# Tracing Replacements in a Minibinder for Methyltransferase H

The target is ribosomal RNA large subunit methyltransferase H from Prochlorococcus.

Target sequence: MINISHYKIIAVGKIKKLWIQEGIEMYRKRLPGLEIVEIKEKNKRKEEHTIKEIIGKNETLVTLNENGQSFTSTQLATKLLNSYNQKIFFVIGGASGLSPSINNSASWQLSLSPLTFPHEIARLLLIEQLYRAKNITQGGPYHKG

Starting binder sequence: MEFNEEEFNELAKEVKGEPVEEFKEIFEELYKEAKKEPAAIAAVILKILRTLLRIFIRLYFNR

Folding the sequences together gives this model.
Amino acid sequence: MINISHYKIIAVGKIKKLWIQEGIEMYRKRLPGLEIVEIKEKNKRKEEHTIKEIIGKNETLVTLNENGQSFTSTQLATKLLNSYNQKIFFVIGGASGLSPSINNSASWQLSLSPLTFPHEIARLLLIEQLYRAKNITQGGPYHKG
Amino acid sequence: MEFNEEEFNELAKEVKGEPVEEFKEIFEELYKEAKKEPAAIAAVILKILRTLLRIFIRLYFNR
């Protein structure tokens, strides 16, 4: 089974829109053990340094990048299930995106959309997709299709 | 999956205006971007918009 407590989200920037903040919290309450670390938006080099200090060595890094791999919800659930023993750090850039260095260091890159979404939307969508993946692997009613 | 503005506006009458306006702005921007794209890309974007709408409805209309 997917172990949500093995997942950490490192996100650059603040959530300013009320409905997005509430949406993230709604799903976070349903994902016990998920850690979300918000870091201040700075330059890409400083952000990369902070992110690398949080991740540590030998952990699975997944960056969100519109040029990354696209998955159906079922495919994403399968990918995460195949990695059930790993701690996974999901990294979401701020308004300026992530440096190429961080992206090139990733174990794999995840695309939620062929277009670059605002970072607040990307964070909400990731959390919803993790909840959906958990639901798929546990046979829950959230994913009906 | 079409955004039914009349149905949404009826549901939104009991919700404070700020979340509704925030959502409408983002939804309309993304819908506009979707219409500029080839059909395959537009379909992915529209699926994402459907997800966002369902989240908003769940938050404020408990559905």
């Amino acid at each position: 089974m997917i172990n949500i407590s093995h997942y950490k989200i490192i996100a650059v920037g603040k959530i300013k829109k009320l409905w997005i903040q509430e949406g993230i919290e709604m799903y976070r309450k349903r994902l016990p053990g998920l850690e979300i670390v918000e870091i201040k938006e700075k330059n890409k080099r400083k952000e990369e340094h902070t992110i690398k200090e949080i991740i540590g060595k030998n952990e699975t890094l997944v960056t969100l990048n519109e040029n990354g791999q696209s998955f159906t919800s079922t495919q994403l659930a399968t990918k995460l299930l195949n990695s059930y023993n790993q701690k996974i750090f999901f990294v979401i850039g701020g308004a300026s995106g992530l440096s190429p260095s961080i992206n090139n260091s990733a174990s794999w890159q995840l695309s939620l959309s062929p277009l670059t979404f605002p970072h607040e939307i990307a964070r909400l969508l990731l959390i919803e997709q993790l909840y959906r993946a958990k639901n798929i692997t546990q046979g829950g009613p959230y994913h009906k299709g | 999956m079409e955004f039914n503005e009349e149905e949404f506006n009826e549901l939104a009458k009991e919700v404070k205006g700020e979340p509704v306006e925030e959502f409408k702005e983002i939804f309309e921007e993304l819908y506009k971007e979707a219409k500029k794209e080839p059909a395959a890309i537009a379909a992915v974007i529209l699926k994402i918009l459907r997800t966002l709408l369902r989240i908003f409805i769940r938050l404020y209309f408990n559905r």

All structures and binding effects described here are computed predictions, not measurements.

## Trial 1: valine 44 to isoleucine, isoleucine 45 to tyrosine, isoleucine 55 to glutamine

These replacements in the binder's third helix are predicted to hurt binding badly, leaving no reliable pose. Originally, Val44 meets target Pro114, Ile45 meets Leu115, and Ile55 lies against Tyr27, Leu124 and Glu128. Added bulk or polarity could be responsible. The starting binder remains the working design.

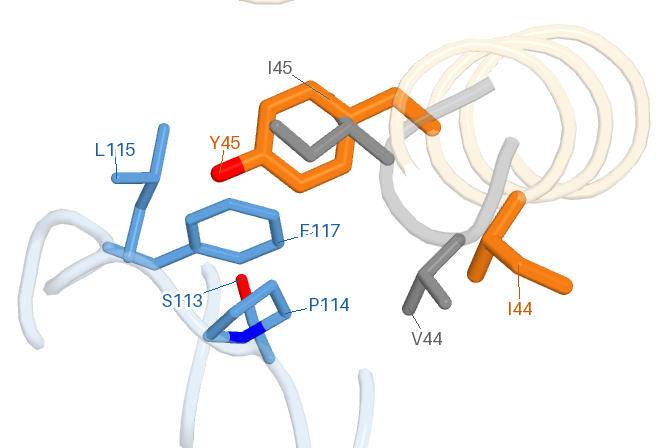
Isoleucine 45 to tyrosine and valine 44 to isoleucine, overlaid on the earlier pose near Pro114 and Leu115, with old side chains gray, new ones orange and target residues blue. Here and below, any dashes link polar atoms that lie close in one sampled model; the description keeps to bonds found in a majority of the models.

## Trial 2: glutamate 33 to aspartate, arginine 58 to tyrosine, leucine 59 to phenylalanine

Predicted recognition of the target is much poorer, with no dependable placement. Binder Glu33 only grazes target Leu115, whereas Arg58 and Leu59 both rest on target Met26. Aromatic rings may crowd that spot.

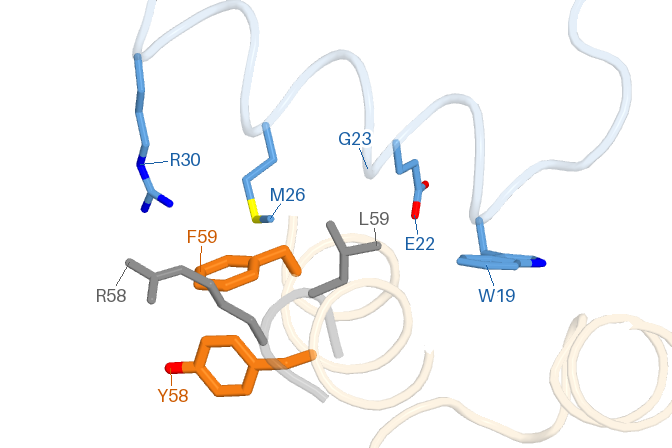
Leucine 59 to phenylalanine and arginine 58 to tyrosine, overlaid on the earlier pose near target Gly23 and Met26.

## Trial 3: leucine 30 to alanine, isoleucine 45 to methionine, phenylalanine 56 to tyrosine

This set makes for a far worse predicted binder, its position uncertain. The original residues cover target Phe117, Leu115 and Trp19, respectively. Alanine removes hydrophobic surface, methionine adds flexibility and tyrosine adds a hydroxyl; any could contribute.

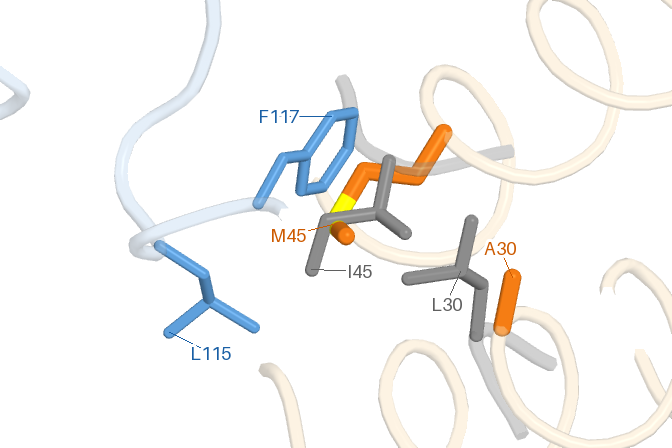
Isoleucine 45 to methionine and leucine 30 to alanine, overlaid on the earlier pose near target Leu115 and Phe117.

## Trial 4: proline 19 to tryptophan, phenylalanine 56 to leucine, arginine 58 to lysine

The modelled interface binds far worse and has no trustworthy arrangement. Binder Pro19 brushes target Leu18 and Trp19, Phe56 leans on that tryptophan, and Arg58 on Met26. Adding one ring and removing another may spoil the fit around target Trp19.

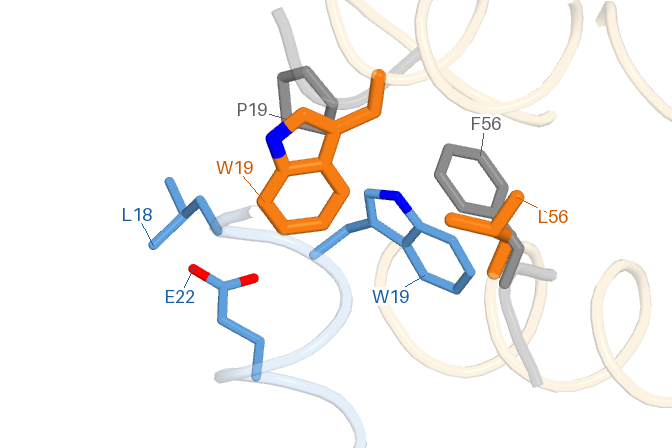
Proline 19 to tryptophan and phenylalanine 56 to leucine, near target Leu18 and Trp19.

## Trial 5: glutamate 22 to glutamine, alanine 39 to proline, leucine 49 to isoleucine

This variant is expected to bind less tightly than the working design. In the second helix, binder Gln22 keeps target Lys17 but loses glutamate's contact with Trp19 and its hydrogen bonds to the Leu18 and Trp19 backbone. Positions 39 and 49 make no lasting contact, though proline could disturb the third helix.

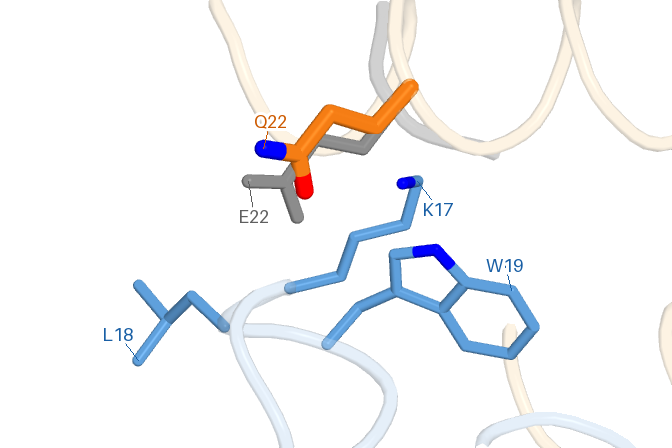
Glutamate 22 to glutamine, beside target Lys17, Leu18 and Trp19.

## Trial 6: glutamate 22 to glutamine, phenylalanine 23 to tyrosine, tyrosine 60 to proline

Binding seems to suffer greatly in the prediction, and no credible pose emerges. All three original residues touch target Trp19, and Tyr60 also hydrogen-bonds to target Glu22. Proline cannot supply that bond and tends to break helices.

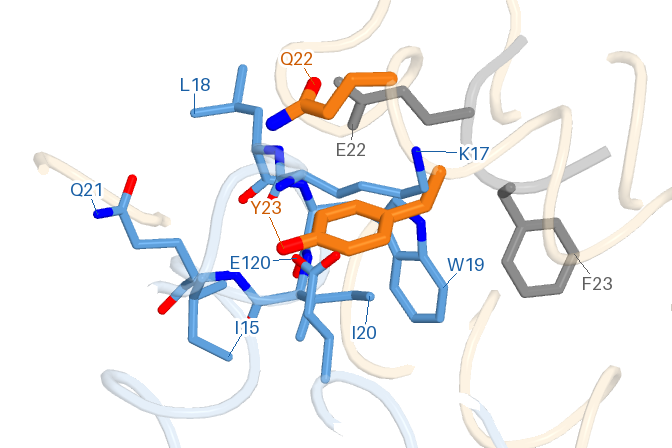
Glutamate 22 to glutamine and phenylalanine 23 to tyrosine, overlaid on the earlier pose near target Lys17 and Trp19.

## Trial 7: glutamate 22 to valine, leucine 52 to serine, phenylalanine 56 to tyrosine

Computed recognition is far poorer, without a settled pose. Binder Leu52 normally sits against target Ile121 and Leu125, hydrophobic partners ill suited to small, polar serine. Valine also gives up glutamate's side-chain hydrogen bonding, so the cause is unresolved.

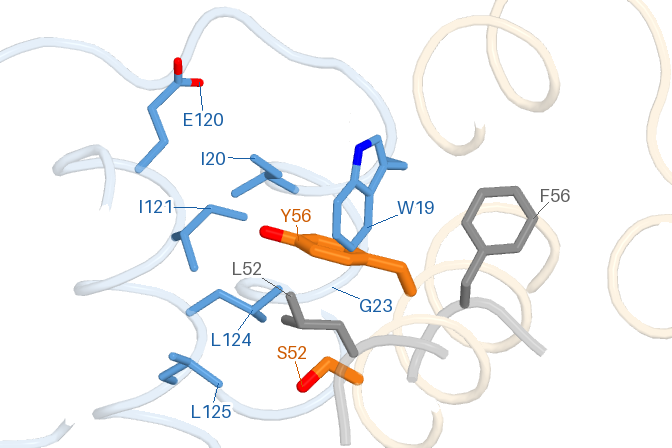
Leucine 52 to serine and phenylalanine 56 to tyrosine, overlaid on the earlier pose near target Trp19, Ile121 and Leu125.

## Trial 8: isoleucine 45 to valine

This replacement makes for a better predicted binder and enters the working design. Where isoleucine touches target Leu115, valine also reaches Pro114 and Phe117. The shorter side chain probably lets the helix settle closer to this loop, although binder Glu22 loses its hydrogen bond to the target's Trp19 backbone.

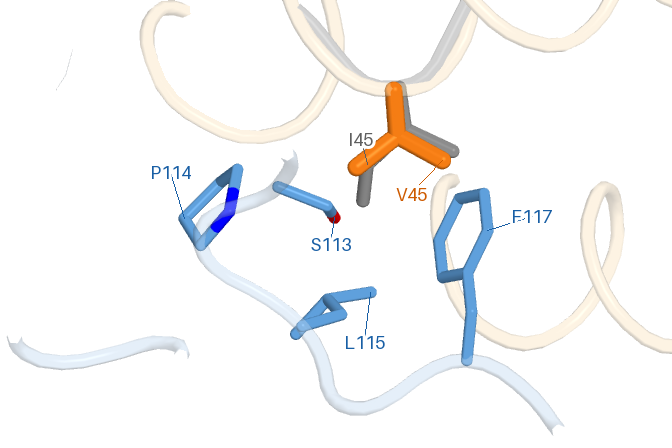
Isoleucine 45 to valine, beside target Pro114, Leu115 and Phe117.

## Trial 9: glutamate 22 to glutamine, isoleucine 26 to aspartate, glutamate 37 to glutamine

The interface is predicted to bind better, and all three replacements are carried forward. Binder Ile26 rests on target Lys17 and Ile121; aspartate gives up Ile121 but forms a salt bridge with Lys17 and a hydrogen bond to Trp19. Gln22 and the loop residue Gln37 keep their predecessors' contacts. Aspartate is thus a plausible source of the gain, though untested alone.

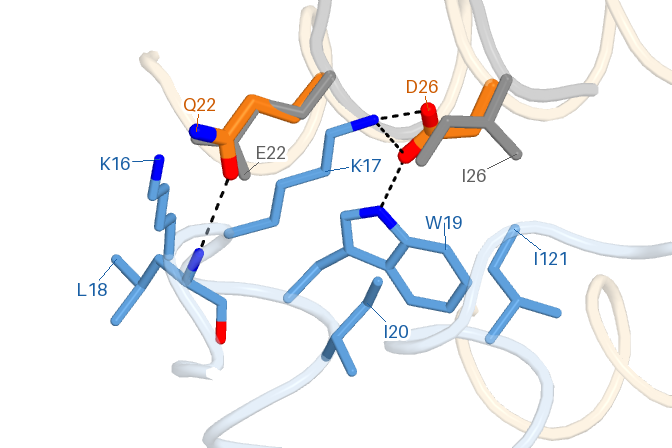
Isoleucine 26 to aspartate and glutamate 22 to glutamine, near target Lys17, Leu18 and Trp19.

## Trial 10: arginine 58 to glutamate

Taken alone, this replacement is expected to leave binding about as tight, and it is not kept. Binder Glu58 retains target Met26 and trades Tyr142 for a salt bridge with Arg30. Costs elsewhere may offset this: binder Arg54 approaches the like-charged target Arg132, and Val45 loses Pro114.

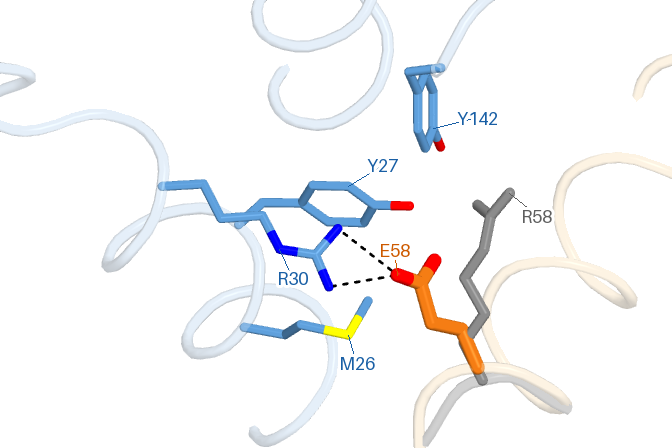
Arginine 58 to glutamate, among target Met26, Arg30 and Tyr142.

## Trial 11: valine 44 to glutamine, arginine 58 to glutamate, leucine 59 to valine

Together these seem to help predicted binding, and they join the working design. Binder Gln44 still meets target Pro114, Glu58 again pairs with Arg30, and Val59 keeps target Glu22 and Met26 while releasing Gly23. Since Glu58 alone changes little, the gain probably needs at least one companion, but the contacts do not reveal which.

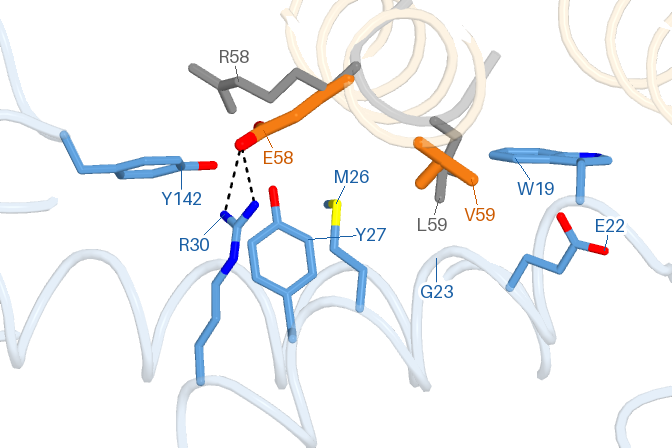
Arginine 58 to glutamate and leucine 59 to valine, near target Glu22, Met26 and Arg30.

## Trial 12: glutamate 33 to tryptophan

Predicted recognition is poorer. Binder Glu33 hardly reaches target Leu115, while tryptophan lies against both Leu115 and Phe117. However, binder Asp26 loses its packing against target Trp19, and Val45 loses Pro114. The large ring may gain local contact by shifting the rest of the binder.

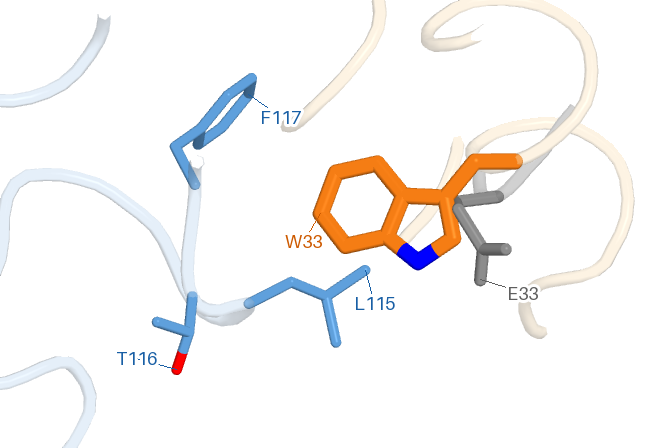
Glutamate 33 to tryptophan, beside target Leu115 and Phe117.

## Trial 13: phenylalanine 23 to leucine, isoleucine 48 to valine, leucine 52 to tyrosine

Against the target, this set makes for a much worse predicted binder. Leu23 keeps target Trp19, but Val48 loses Ser113, and Tyr52 exchanges Leu125 for Leu124. Binder Gln22 also loses its hydrogen bond to the target's Leu18 backbone. Reshaping the hydrophobic center may unseat the second helix.

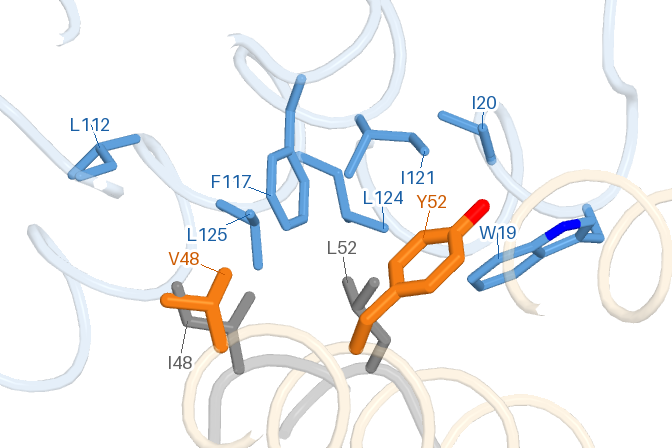
Leucine 52 to tyrosine and isoleucine 48 to valine, near target Phe117, Ile121 and Leu125.

## Trial 14: lysine 16 to serine, tyrosine 31 to phenylalanine, phenylalanine 61 to alanine

The modelled interface binds essentially no differently, and the working design stands. None of these positions holds a steady target contact, before or after. A new salt bridge between binder Arg63 and target Glu22 brings no evident benefit.

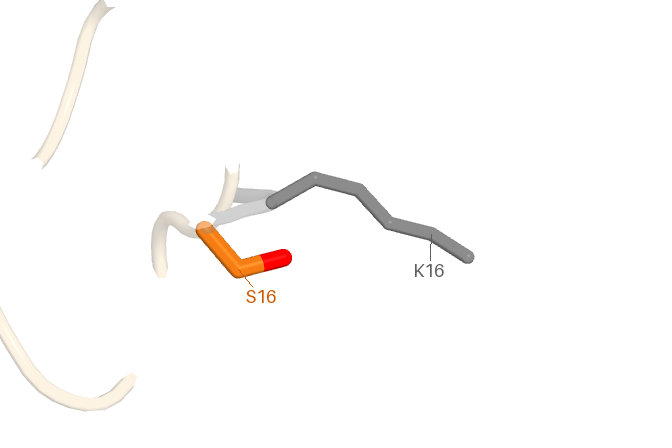
Lysine 16 to serine, with the old binder overlaid on the new pose and no target residue close enough to draw.

## Trial 15: phenylalanine 8 to leucine, valine 20 to alanine, phenylalanine 27 to methionine

This variant is expected to bind about as tightly as the working design and is not kept. These positions in the first two helices stay nonpolar and out of steady contact with the target, which probably explains the tolerance.

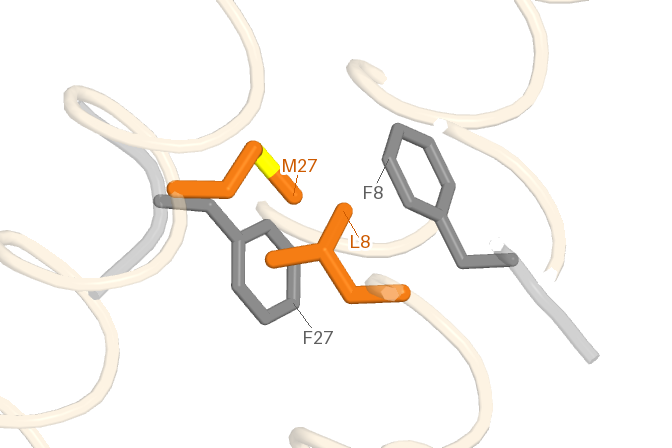
Phenylalanine 8 to leucine and phenylalanine 27 to methionine, with the old binder overlaid on the new pose and no target residue nearby.

## Trial 16: glutamate 18 to alanine, glutamine 22 to methionine, leucine 52 to isoleucine

These replacements are predicted to hurt binding. Binder Ala18 no longer reaches target Leu18, and Met22 gains Trp19 but loses the hydrogen bond to Leu18's backbone. Ile52 lets go of target Ile121, which binder Leu30 picks up. The new nonpolar contacts apparently do not repay the losses.

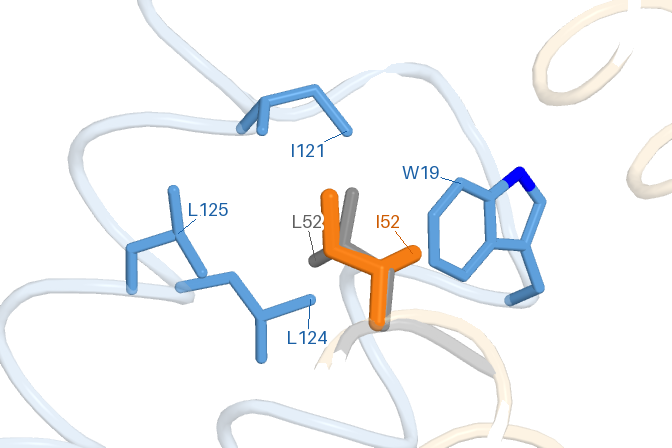
Leucine 52 to isoleucine, among target Trp19, Ile121 and Leu125.

## Trial 17: aspartate 26 to tryptophan, isoleucine 41 to phenylalanine, valine 45 to tyrosine

Computed recognition is much poorer. Binder Trp26 reaches target Ile121 but forfeits the Lys17 salt bridge and Trp19 hydrogen bond. Phe41 and Tyr45 both lose target Pro114, suggesting that their rings fit this loop poorly.

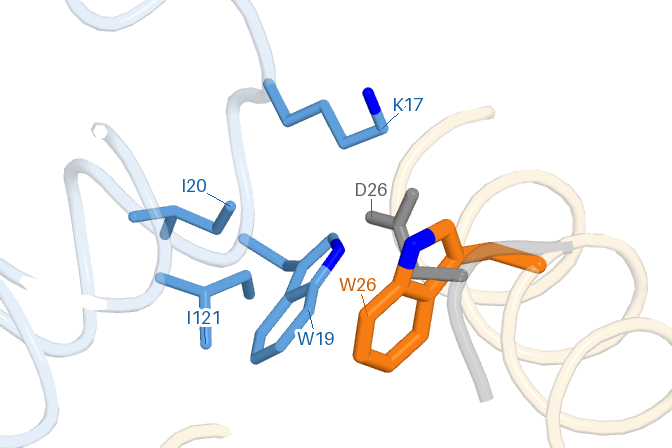
Aspartate 26 to tryptophan, near target Lys17, Trp19 and Ile121.

## Trial 18: glutamate 58 to lysine, valine 59 to alanine, tyrosine 60 to proline

This combination makes for a far worse predicted binder. Lys58 cannot pair with the positive target Arg30, Ala59 only skims target Glu22 and Met26, and Pro60 loses Trp19 and the hydrogen bond to Glu22. Binder Phe61 moves in, apparently without compensating.

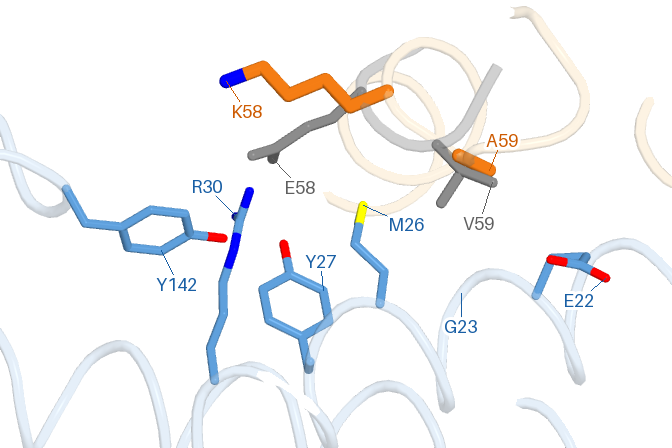
Glutamate 58 to lysine and valine 59 to alanine, near target Glu22, Met26 and Arg30.

## The resulting design

The best design comes from trial 11 and is predicted to bind far better than the start. It carries Gln22, Asp26, Gln37, Gln44, Val45, Glu58 and Val59.

Final sequence: MEFNEEEFNELAKEVKGEPVEQFKEDFEELYKEAKKQPAAIAAQVLKILRTLLRIFIEVYFNR

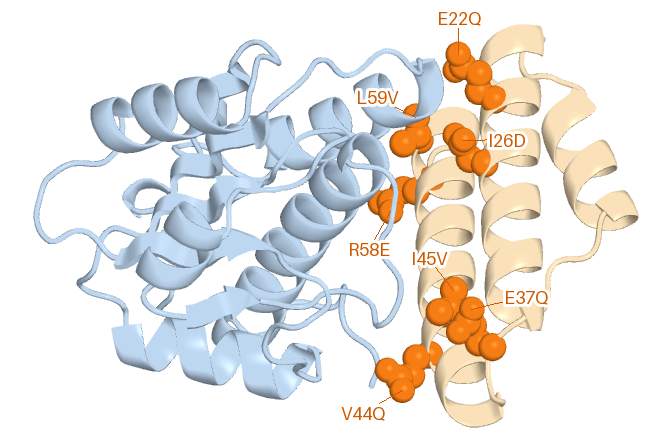
The final complex, with the target pale blue, the binder pale orange and side chains differing from the start as orange spheres.

## What this target wants

The predictions favor a hydrophobic center of binder Ile48, Leu52 and Ile55 against target Phe117, Ile121, Leu124 and Leu125, with Phe23, Phe56 and Tyr60 around target Trp19. Along the target's Pro114 to Phe117 loop, they favor compact Val45, supported by Leu30 and Ile41. Val59 covers target Met26.

At the edges, the favored design offers polar partners: Asp26 for target Lys17 and Trp19, Gln22 for the Leu18 backbone, and Tyr60 for target Glu22. Glu58 pairs with target Arg30 but gives no predicted gain alone.

The predictions disfavor tryptophan at binder position 33. Variants with rings at 26, 41, 45 or 59, substitutes for Leu52 or Phe56, or proline at 60 also fare poorly, although these come in combinations and cannot be blamed individually. An added contact or salt bridge is no guarantee of improvement, so check what the rest of the interface loses.